The target was a minor tail protein, possibly just one domain of it, and the binder was a nanobody of 118 residues. Both the structures and the outcomes below are computed, and real binding experiments might disagree with them. Residues are numbered sequentially along each chain as shown.

Target, minor tail protein: MSRRLPASDPRVVGGTYFSGYWRMEYVVLEMDTVGDLTWFTVGWQDDRITTHCTAWDPRRDRVISQPSP
Starting nanobody: QVQLQESGGGLVQAGGSLRLSCAASGSISSLWLSGWYRQAPGKEREFVAAISSRGSTAYADSVKGRFTISRDNAKNTVYLQMNSLKPEDTAVYYCAVILRVNIGLMYWGQGTQVTVSS

Co-folded model of the target and the binder:
């Protein structure tokens, strides 16, 4: 696993999160680091699959569930 | 609650093709996302492709243009068509699904071996 997230960013493959900006739940399907940015491929509650590098905002983003270790 | 059965793996020469299938059964009326991951010996499991219930897709860069994910809702089956196979595609391929009702739970198949010889 090649992950370069800040310690404050909880996201892992298989985790489900709430985006405060989009007001929508999503699951992380892939994380890929290109240069200084980590790109997330995500599946949204409205059936879209998208890729983006949006930073985690602990004020408005939430963890819904994560895979067991 | 959900059972996944992969099939279609095997040994193939470089440049060849294989089609993987993943049949889902059990409590699957809320199937949301389906996909394929793979794991080569000594490496981490990596994303290959995913498809949503509406047919939205995503692919890992390493397989774009060569692999195609599709689904047959009548058969509750997800397919991965793999063309132009390379030795680096050698791995155990795992089917995975996520249900809307059990958010945060990925169901996994047991895997099917794909071996690409040069």
């Amino acid at each position: 696993m090649s992950r370069r997230l800040p310690a404050s960013d909880p996201r892992v493959v298989g985790g489900t999160y709430f985006s405060g900006y989009w007001r929508m739940e999503y699951v992380v399907l892939e994380m890929d680091t290109v240069g200084d940015l980590t790109w997330f491929t995500v599946g949204w509650q409205d059936d879209r699959i998208t890729t983006h590098c949006t930073a985690w905002d602990p004020r408005r983003d939430r963890v819904i569930s994560q895979p067991s270790p | 609650q959900v059972q996944l059965q992969e099939s279609g793996g095997g040994l193939v020469q470089a440049g060849g093709s294989l089609r993987l299938s993943c049949a889902a059964s059990g409590s699957i009326s809320s199937l949301w996302l389906s996909g394929w991951y793979r794991q080569a010996p000594g490496k981490e499991r990596e994303f290959v492709a995913a498809i949503s219930s509406r047919g939205s897709t995503a692919y890992a860069d390493s397989v774009k243009g060569r692999f195609t994910i599709s689904r047959d809702n009548a058969k509750n089956t997800v397919y991965l068509q793999m063309n132009s196979l390379k030795p680096e595609d050698t791995a155990v391929y795992y089917c995975a699904v996520i249900l809307r009702v059990n958010i945060g739970l990925m169901y996994w198949g047991q895997g099917t071996q794909v071996t690409v010889s040069s």

The starting design sat across several strands of the target and the loop around Gln45 and Asp46, using all three CDRs and some framework. In CDR1, Trp32 lay against the target's Trp44 and Gln45 and hydrogen-bonded to Asp47 and to the backbone of Trp44, while Leu33 rested on Gly43 and Ile49. In CDR2, Ser52, Ser53 and Arg54 gathered around Asp47, with Arg54 forming a salt bridge to it, and Ser56 hydrogen-bonded to the backbone of Ile49. In CDR3, Arg100 made a second salt bridge to Asp47. Ile98 met Val27, Met106 met Gly14, and Ile103 and Gly104 ran alongside Thr16 and Ser65, pairing through their backbones. From the binder's framework, Tyr37 and Phe47 covered the target around Leu29. One blemish was binder Asp61, which lay near the target's Asp32, a residue of like charge. This design was the first reference.

The first mutant carried two replacements, serine 52 to phenylalanine and isoleucine 103 to asparagine. Scoring the pair suggested poorer binding to the target, so the reference stayed. Ser52 had hydrogen-bonded to the backbone of Asp47 and lain against Asp47 and Ile49; Ile103 had rested on Thr16 while its backbone paired with Ser65. The mutant's model was too uncertain to show new contacts. Phenylalanine is much larger than serine and cannot make its side-chain hydrogen bond, which may be part of the reason.

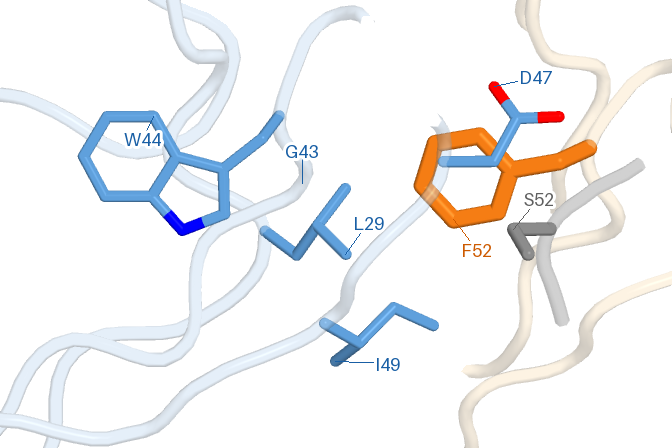
Serine 52 to phenylalanine, with the old side chain in gray, the new one in orange and the target's Leu29, Gly43, Trp44, Asp47 and Ile49 in blue. These views use one predicted model apiece and draw its polar contacts as dashes; the text goes by what most predictions agree on, which may be fewer bonds.

The next mutant combined leucine 33 to proline, serine 56 to histidine and glycine 104 to arginine. It is worth a look because it was predicted to impair binding to the target, and the reference was kept. Leu33 had covered Gly43 and Ile49, Ser56 had touched Arg48 and Ile49 and hydrogen-bonded to the backbone of Ile49, and Gly104 had paired through its backbone with Thr16 and Ser65. No reliable placement of the new side chains emerged. Arginine is far bulkier than glycine and may not have fitted so close to the target, but the three changes cannot be separated.

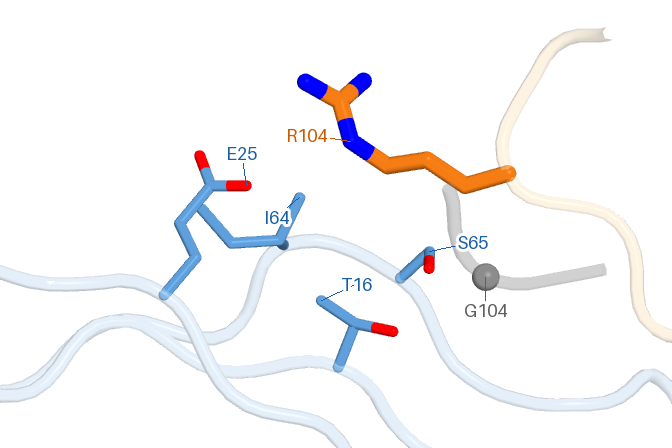
Glycine 104 to arginine, laid onto the earlier design's pose, near the target's Thr16, Glu25, Ile64 and Ser65.

Leucine 31 to isoleucine and isoleucine 103 to leucine came next. With these replacements, the predicted hold of the binder on the target tightened, and the mutant became the new reference. Residue 31 had no steady contact with the target before or after. Leu103 kept what Ile103 had, resting on Thr16 and pairing through its backbone with Ser65. Elsewhere, the binder's Phe47 now reached Thr41 and its Ala58 reached Ile49. Both replacements exchange nonpolar side chains of equal size, so the gain probably came from small shifts in fit, and the contacts do not say which replacement mattered.

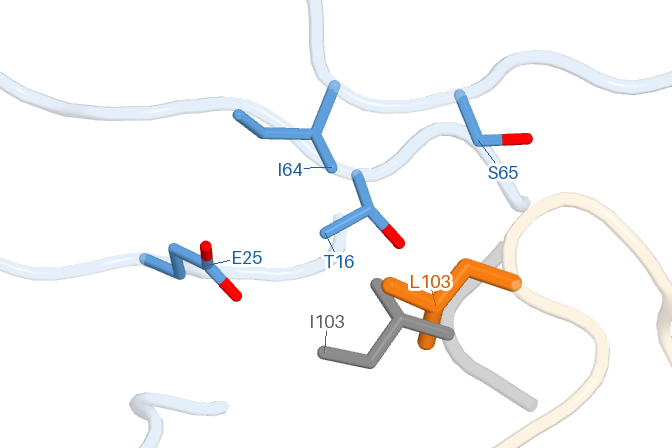
Isoleucine 103 to leucine, beside the target's Thr16, Glu25, Ile64 and Ser65.

The following mutant changed two neighbors in CDR2, alanine 50 to arginine and isoleucine 51 to alanine. Its affinity for the target, compared with that of the reference, was predicted to be much lower, and the reference did not change. In the reference, Ala50 had only grazed Leu29 and Ile49, and Ile51 had only grazed Ile49. The mutant's interface could not be read with any confidence. A large, charged arginine beside nonpolar Leu29 and Ile49 seems a likely source of trouble, though the loss of bulk at 51 came with it.

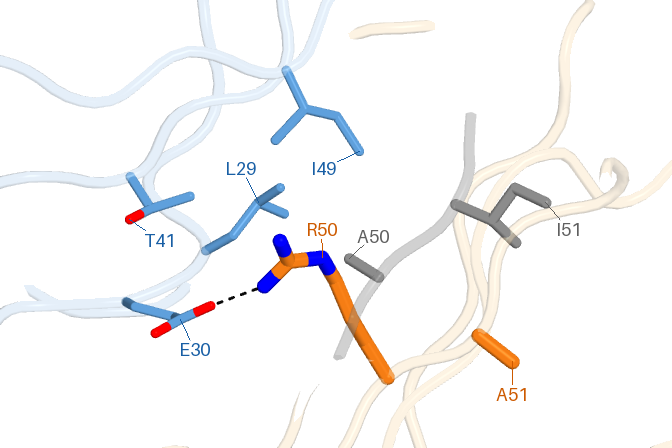
Alanine 50 to arginine and isoleucine 51 to alanine, with the target's Leu29, Glu30, Thr41 and Ile49.

Three CDR3 replacements were then made together: isoleucine 98 to valine, leucine 103 to tyrosine and glycine 104 to phenylalanine. Following them, the target was expected to be bound much worse than by the reference, which therefore stood. Ile98 had lain against Val27, Leu103 had held Thr16 and paired with Ser65, and Gly104 had skimmed past Gly14, Thr16, Ser65, Gln66 and Pro67. The model did not settle on a dependable arrangement for the new residues. Two large aromatic rings in a closely approached stretch may have crowded it, but no single replacement can be blamed.

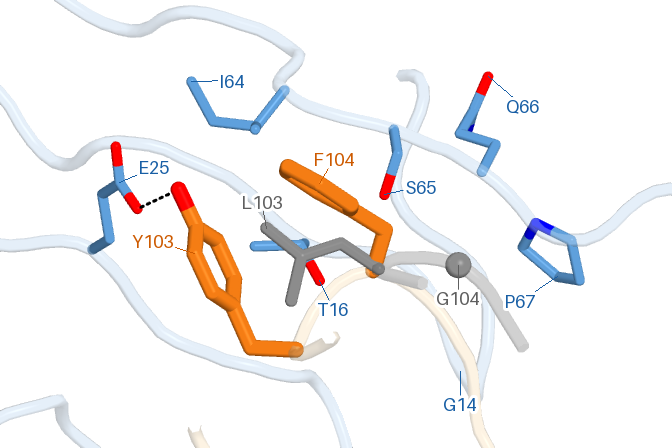
Leucine 103 to tyrosine and glycine 104 to phenylalanine, with the target's Gly14, Thr16, Glu25, Ile64, Ser65, Gln66 and Pro67.

Serine 53 to glycine and glycine 104 to threonine made up the next mutant. Scoring it suggested far poorer binding to the target, and the reference was retained. Ser53 had hydrogen-bonded to Asp47, while Gly104 had made only light contact with the target. The new interface was not modelled clearly enough to describe. Glycine has no side chain with which to replace the serine's hydrogen bond, which may account for some of the loss; the threonine's share is unknown.

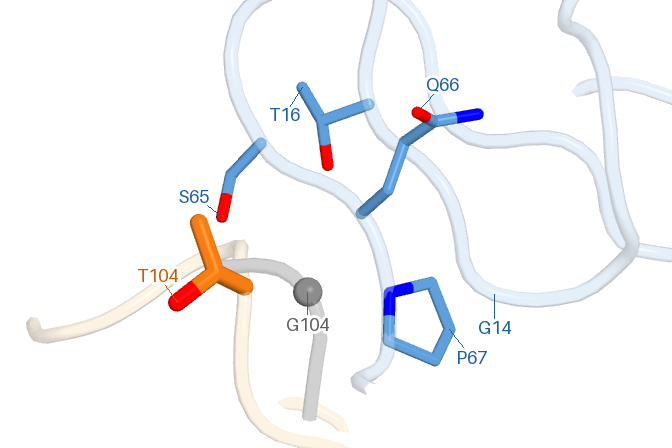
Glycine 104 to threonine, laid onto the earlier design's pose, near the target's Gly14, Thr16, Ser65, Gln66 and Pro67.

The next mutant held tryptophan 32 to leucine, arginine 100 to lysine and methionine 106 to phenylalanine. It deserves attention because it was predicted to improve binding to the target, and it became the new reference. Trp32 had covered Tyr26, Val27, Trp44 and Gln45 and hydrogen-bonded to the backbone of Trp44, whereas Leu32 touched only Asp47. Lys100 preserved the salt bridge to Asp47. Phe106 kept Gly14 and added Val27. Around them, Leu103 exchanged Thr16 for Tyr26 and Gln45, Leu33 let go of Gly43, and Ala58 let go of Ile49. The larger aromatic side chain at 106 may have helped by covering more nonpolar surface, but the three replacements were never tested apart.

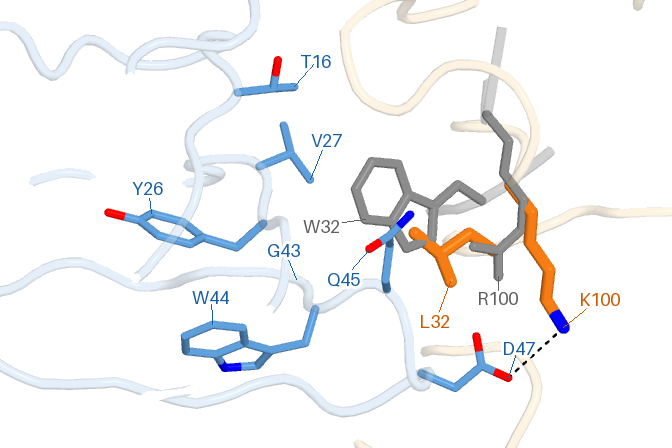
Tryptophan 32 to leucine and arginine 100 to lysine, with the target's Thr16, Tyr26, Val27, Gly43, Trp44, Gln45 and Asp47.

Serine 53 to leucine was next paired with phenylalanine 106 to valine. With both in place, the binder's predicted hold on the target loosened greatly, and the reference remained. Ser53 had hydrogen-bonded to Asp47, and Phe106 had lain against Gly14 and Val27. The mutant's own contacts were too poorly defined to compare. Leucine cannot hydrogen-bond through its side chain, so the link to Asp47 was probably lost, but the smaller valine at 106 may have cost just as much.

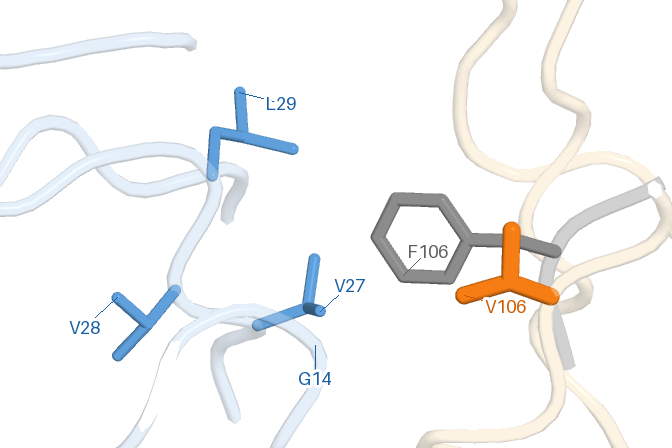
Phenylalanine 106 to valine, with the target's Gly14, Val27, Val28 and Leu29.

Another mutant combined leucine 32 to valine, leucine 33 to arginine and phenylalanine 106 to leucine. Its affinity for the target was seemingly much lower than that of the reference, by prediction, so nothing was carried forward. Leu32 had touched Asp47, Leu33 had covered Leu29 and Ile49, and Phe106 had covered Gly14 and Val27. The prediction offered no trustworthy view of their successors. Putting a charged arginine where leucine had met two nonpolar residues is the most obvious mismatch, though not a proven cause.

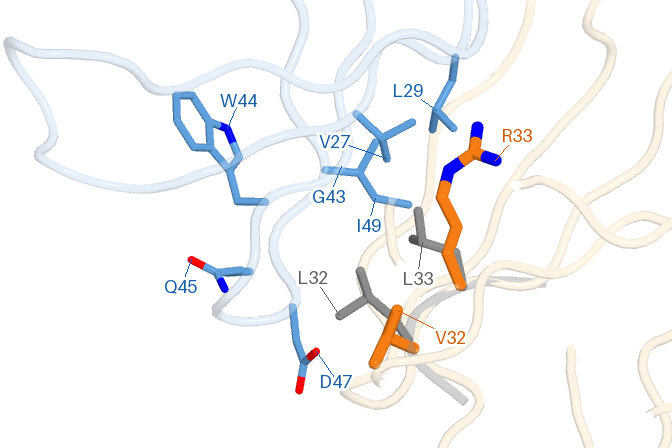
Leucine 32 to valine and leucine 33 to arginine, laid onto the earlier design's pose, near the target's Val27, Leu29, Gly43, Trp44, Gln45, Asp47 and Ile49.

Threonine 57 to isoleucine then came with phenylalanine 106 to arginine. Following this pair, the target was predicted to be bound far worse than by the reference, which kept its place. Thr57 had made only marginal contact with Ile49, while Phe106 had rested on Gly14 and Val27. Where the new side chains went remained unclear. Arginine gives up an aromatic, nonpolar surface for a charge next to Val27, a plausible reason for the drop.

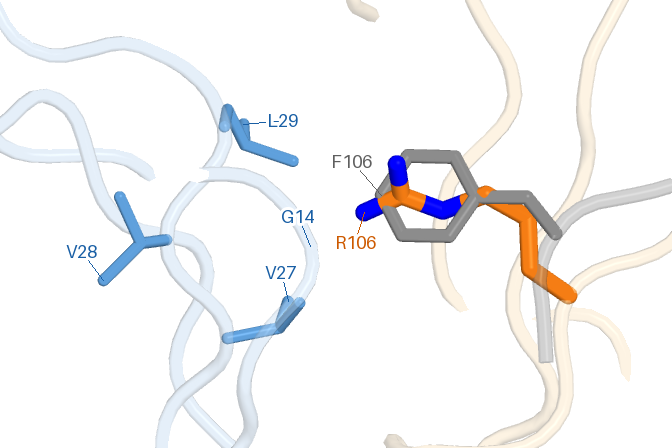
Phenylalanine 106 to arginine, with the target's Gly14, Val27, Val28 and Leu29.

Serine 56 to threonine and isoleucine 98 to lysine formed the next mutant. Scoring it suggested much poorer binding to the target, leaving the reference as it was. Ser56 had touched Arg48 and Ile49 and hydrogen-bonded to the backbone of Ile49, and Ile98 had lain against Val27. No firm picture of the altered interface was available. Lysine's charge is a poor match for nonpolar Val27, which may explain part of the result; the effect of threonine cannot be told apart from it.

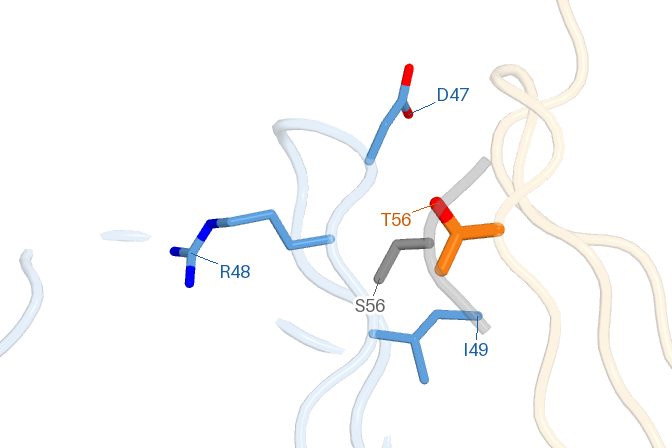
Serine 56 to threonine, with the target's Asp47, Arg48 and Ile49.

Isoleucine 98 to valine was also tried with glycine 104 to serine. This mutant is instructive because it was predicted to impair binding to the target severely, and the reference stayed, even though its contacts could be read. Val98 only brushed Val27, where Ile98 had lain firmly. Ser104 gained a hydrogen bond to the target's Ser65, Leu33 reached Gly43, and the backbone of Leu103 paired with Thr16. Valine's smaller side chain may have weakened the contact with Val27, but the contacts as a whole do not explain so large a drop.

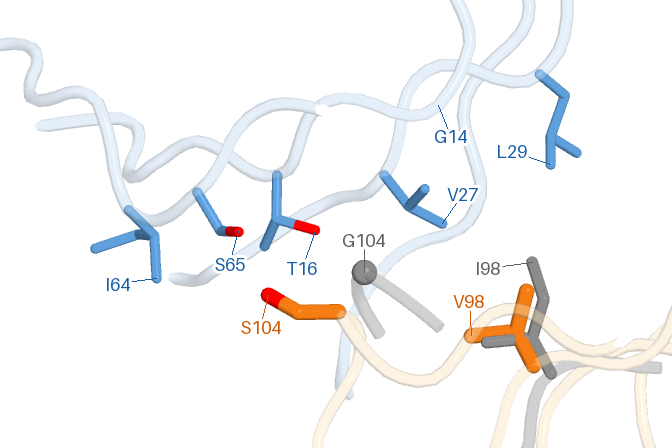
Isoleucine 98 to valine and glycine 104 to serine, with the target's Gly14, Thr16, Val27, Leu29, Ile64 and Ser65.

Threonine 57 to serine and leucine 103 to methionine followed. With them, the predicted hold of the binder on the target was essentially unchanged, and the reference was not replaced. Ser57, like Thr57, came only loosely near Ile49. Met103 lay against Glu25, Tyr26, Val27 and Gln45, exactly as Leu103 had. Methionine and leucine are both nonpolar and similar in size, which fits the matching contacts and outcome.

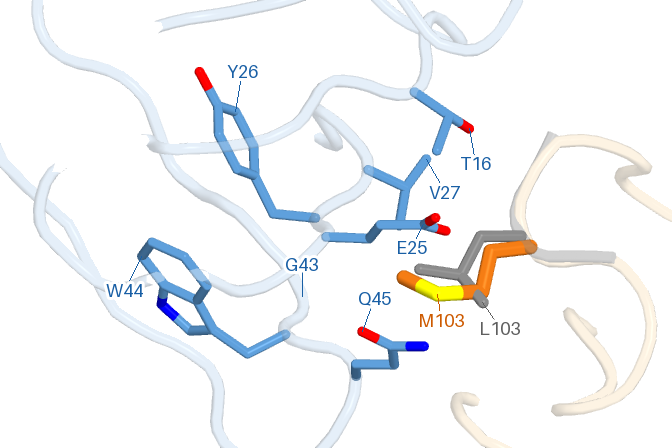
Leucine 103 to methionine, with the target's Thr16, Glu25, Tyr26, Val27, Gly43, Trp44 and Gln45.

The next mutant took two CDR2 serines to charged residues, serine 52 to lysine and serine 56 to glutamate. Compared with the reference, its affinity for the target was predicted to be far lower, and it was set aside. Ser52 had hydrogen-bonded to the backbone of Asp47 and touched Asp47 and Ile49; Ser56 had done the same with the backbone of Ile49 while touching Arg48 and Ile49. The mutant's contacts could not be pinned down. Both new side chains are much longer than serine and may not have fitted where the small ones had.

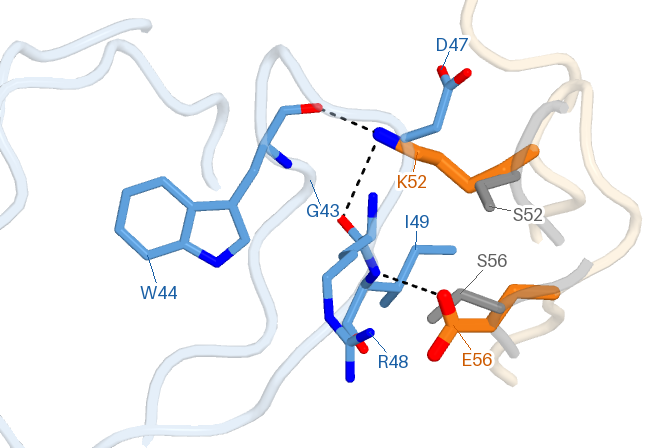
Serine 52 to lysine and serine 56 to glutamate, with the target's Gly43, Trp44, Asp47, Arg48 and Ile49.

Leucine 32 to glutamine, threonine 57 to isoleucine and phenylalanine 106 to arginine were then combined. Following these replacements, the target was predicted to be bound far worse than by the reference, which was kept. Leu32 had touched Asp47, Thr57 had hardly met Ile49, and Phe106 had covered Gly14 and Val27. Again the altered contacts were not resolved. Charge in place of an aromatic ring at 106 remains a reasonable suspect, but isoleucine 57 had accompanied arginine 106 both times, so the two were still entangled.

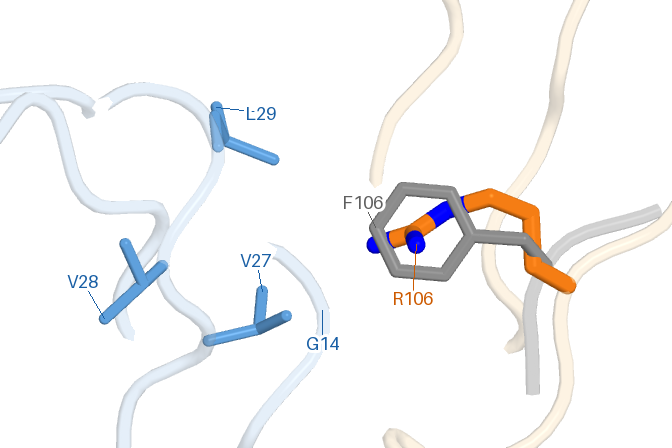
Phenylalanine 106 to arginine, laid onto the earlier design's pose, near the target's Gly14, Val27, Val28 and Leu29.

Serine 56 to aspartate was next joined with threonine 57 to isoleucine. Scoring the pair suggested better binding to the target, and this mutant became the reference. Asp56 kept the hydrogen bond to the backbone of Ile49 and still touched that residue, though it no longer lay against Arg48. Ile57 stayed at the margin near Ile49. Leu32 gained Gln45, while Leu33 lost Ile49 and Phe47 lost Thr41. Aspartate is short and polar, which may be why the hydrogen bond survived, but the contacts do not account for the gain. The result does show that isoleucine 57 can be part of an improved design.

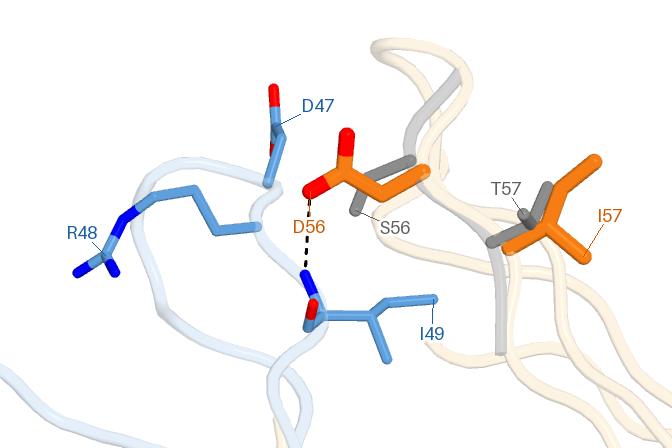
Serine 56 to aspartate and threonine 57 to isoleucine, with the target's Asp47, Arg48 and Ile49.

Leucine 32 to serine, serine 52 to asparagine and lysine 100 to aspartate were made together. The mutant is worth studying because it was predicted to impair binding to the target badly, and the reference stood. Leu32 had touched Gln45 and Asp47, Ser52 had hydrogen-bonded to the backbone of Asp47 and lain against Ile49, and Lys100 had formed the salt bridge to Asp47. The replacements' positions were not modelled reliably. Aspartate 100 would set a negative charge against the target's negative Asp47, likely turning attraction into repulsion, though the other two changes may have contributed.

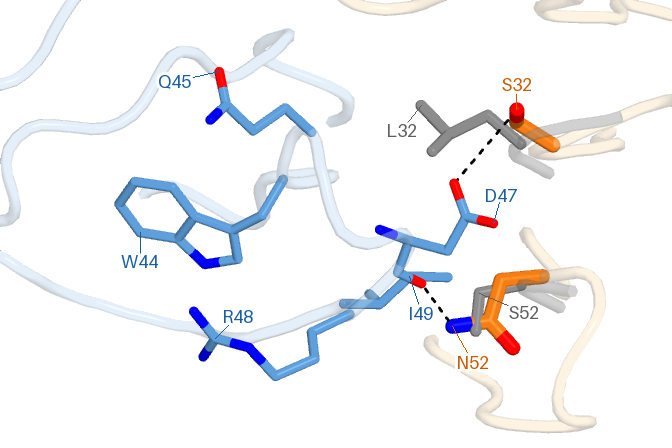
Leucine 32 to serine and serine 52 to asparagine, with the target's Trp44, Gln45, Asp47, Arg48 and Ile49.

The best design was therefore the mutant with aspartate 56 and isoleucine 57, built on the earlier gains. It was predicted to bind far better than the starting design, with moderate confidence in its interface.

Final nanobody: QVQLQESGGGLVQAGGSLRLSCAASGSISSILLSGWYRQAPGKEREFVAAISSRGDIAYADSVKGRFTISRDNAKNTVYLQMNSLKPEDTAVYYCAVILKVNLGLFYWGQGTQVTVSS

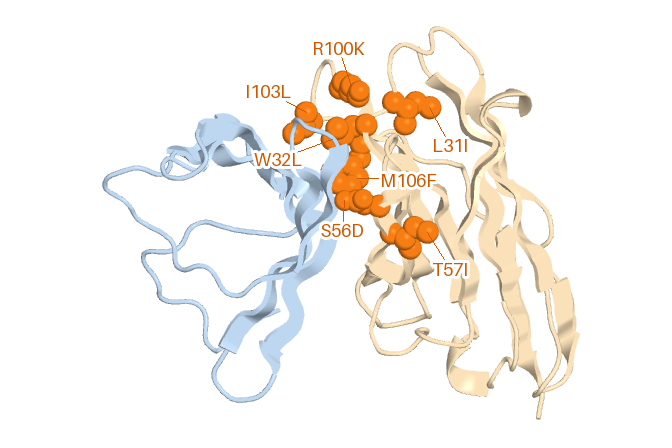
The whole final complex, with the target in pale blue, the binder in pale orange and the side chains that differ from the start as orange spheres.

What the predictions favor is a binder that answers Asp47 with positive charge and small polar groups, and covers the nearby nonpolar strands with side chains of the right size. Position 100 should be positive: arginine and lysine both made the salt bridge, while aspartate appeared in a much weaker mutant. Serine suited 52 and 53, where it hydrogen-bonded at Asp47; every mutant that replaced either one fared worse. Position 56 worked as serine or aspartate, both of which hydrogen-bonded to the backbone of Ile49, whereas histidine, threonine and glutamate all appeared in weaker mutants.

In CDR3, isoleucine at 98 and phenylalanine at 106 covered Val27, and a charge at either place is best avoided. Position 103 favored a nonpolar, unbranched or lightly branched side chain, with leucine and methionine about equal. Glycine 104 is best left alone, since all four of its replacements came with losses. In CDR1, leucine served well at 32 and 33. Framework Tyr37 and Phe47 also held the area around Leu29, but neither was ever varied.

Most of these lessons rest on replacements made together, so they are leanings for single positions rather than proofs. Two like-charge approaches also remained in the final model, binder Arg54 near the target's Arg48 and binder Asp61 near its Asp32, and neither binder residue was tested.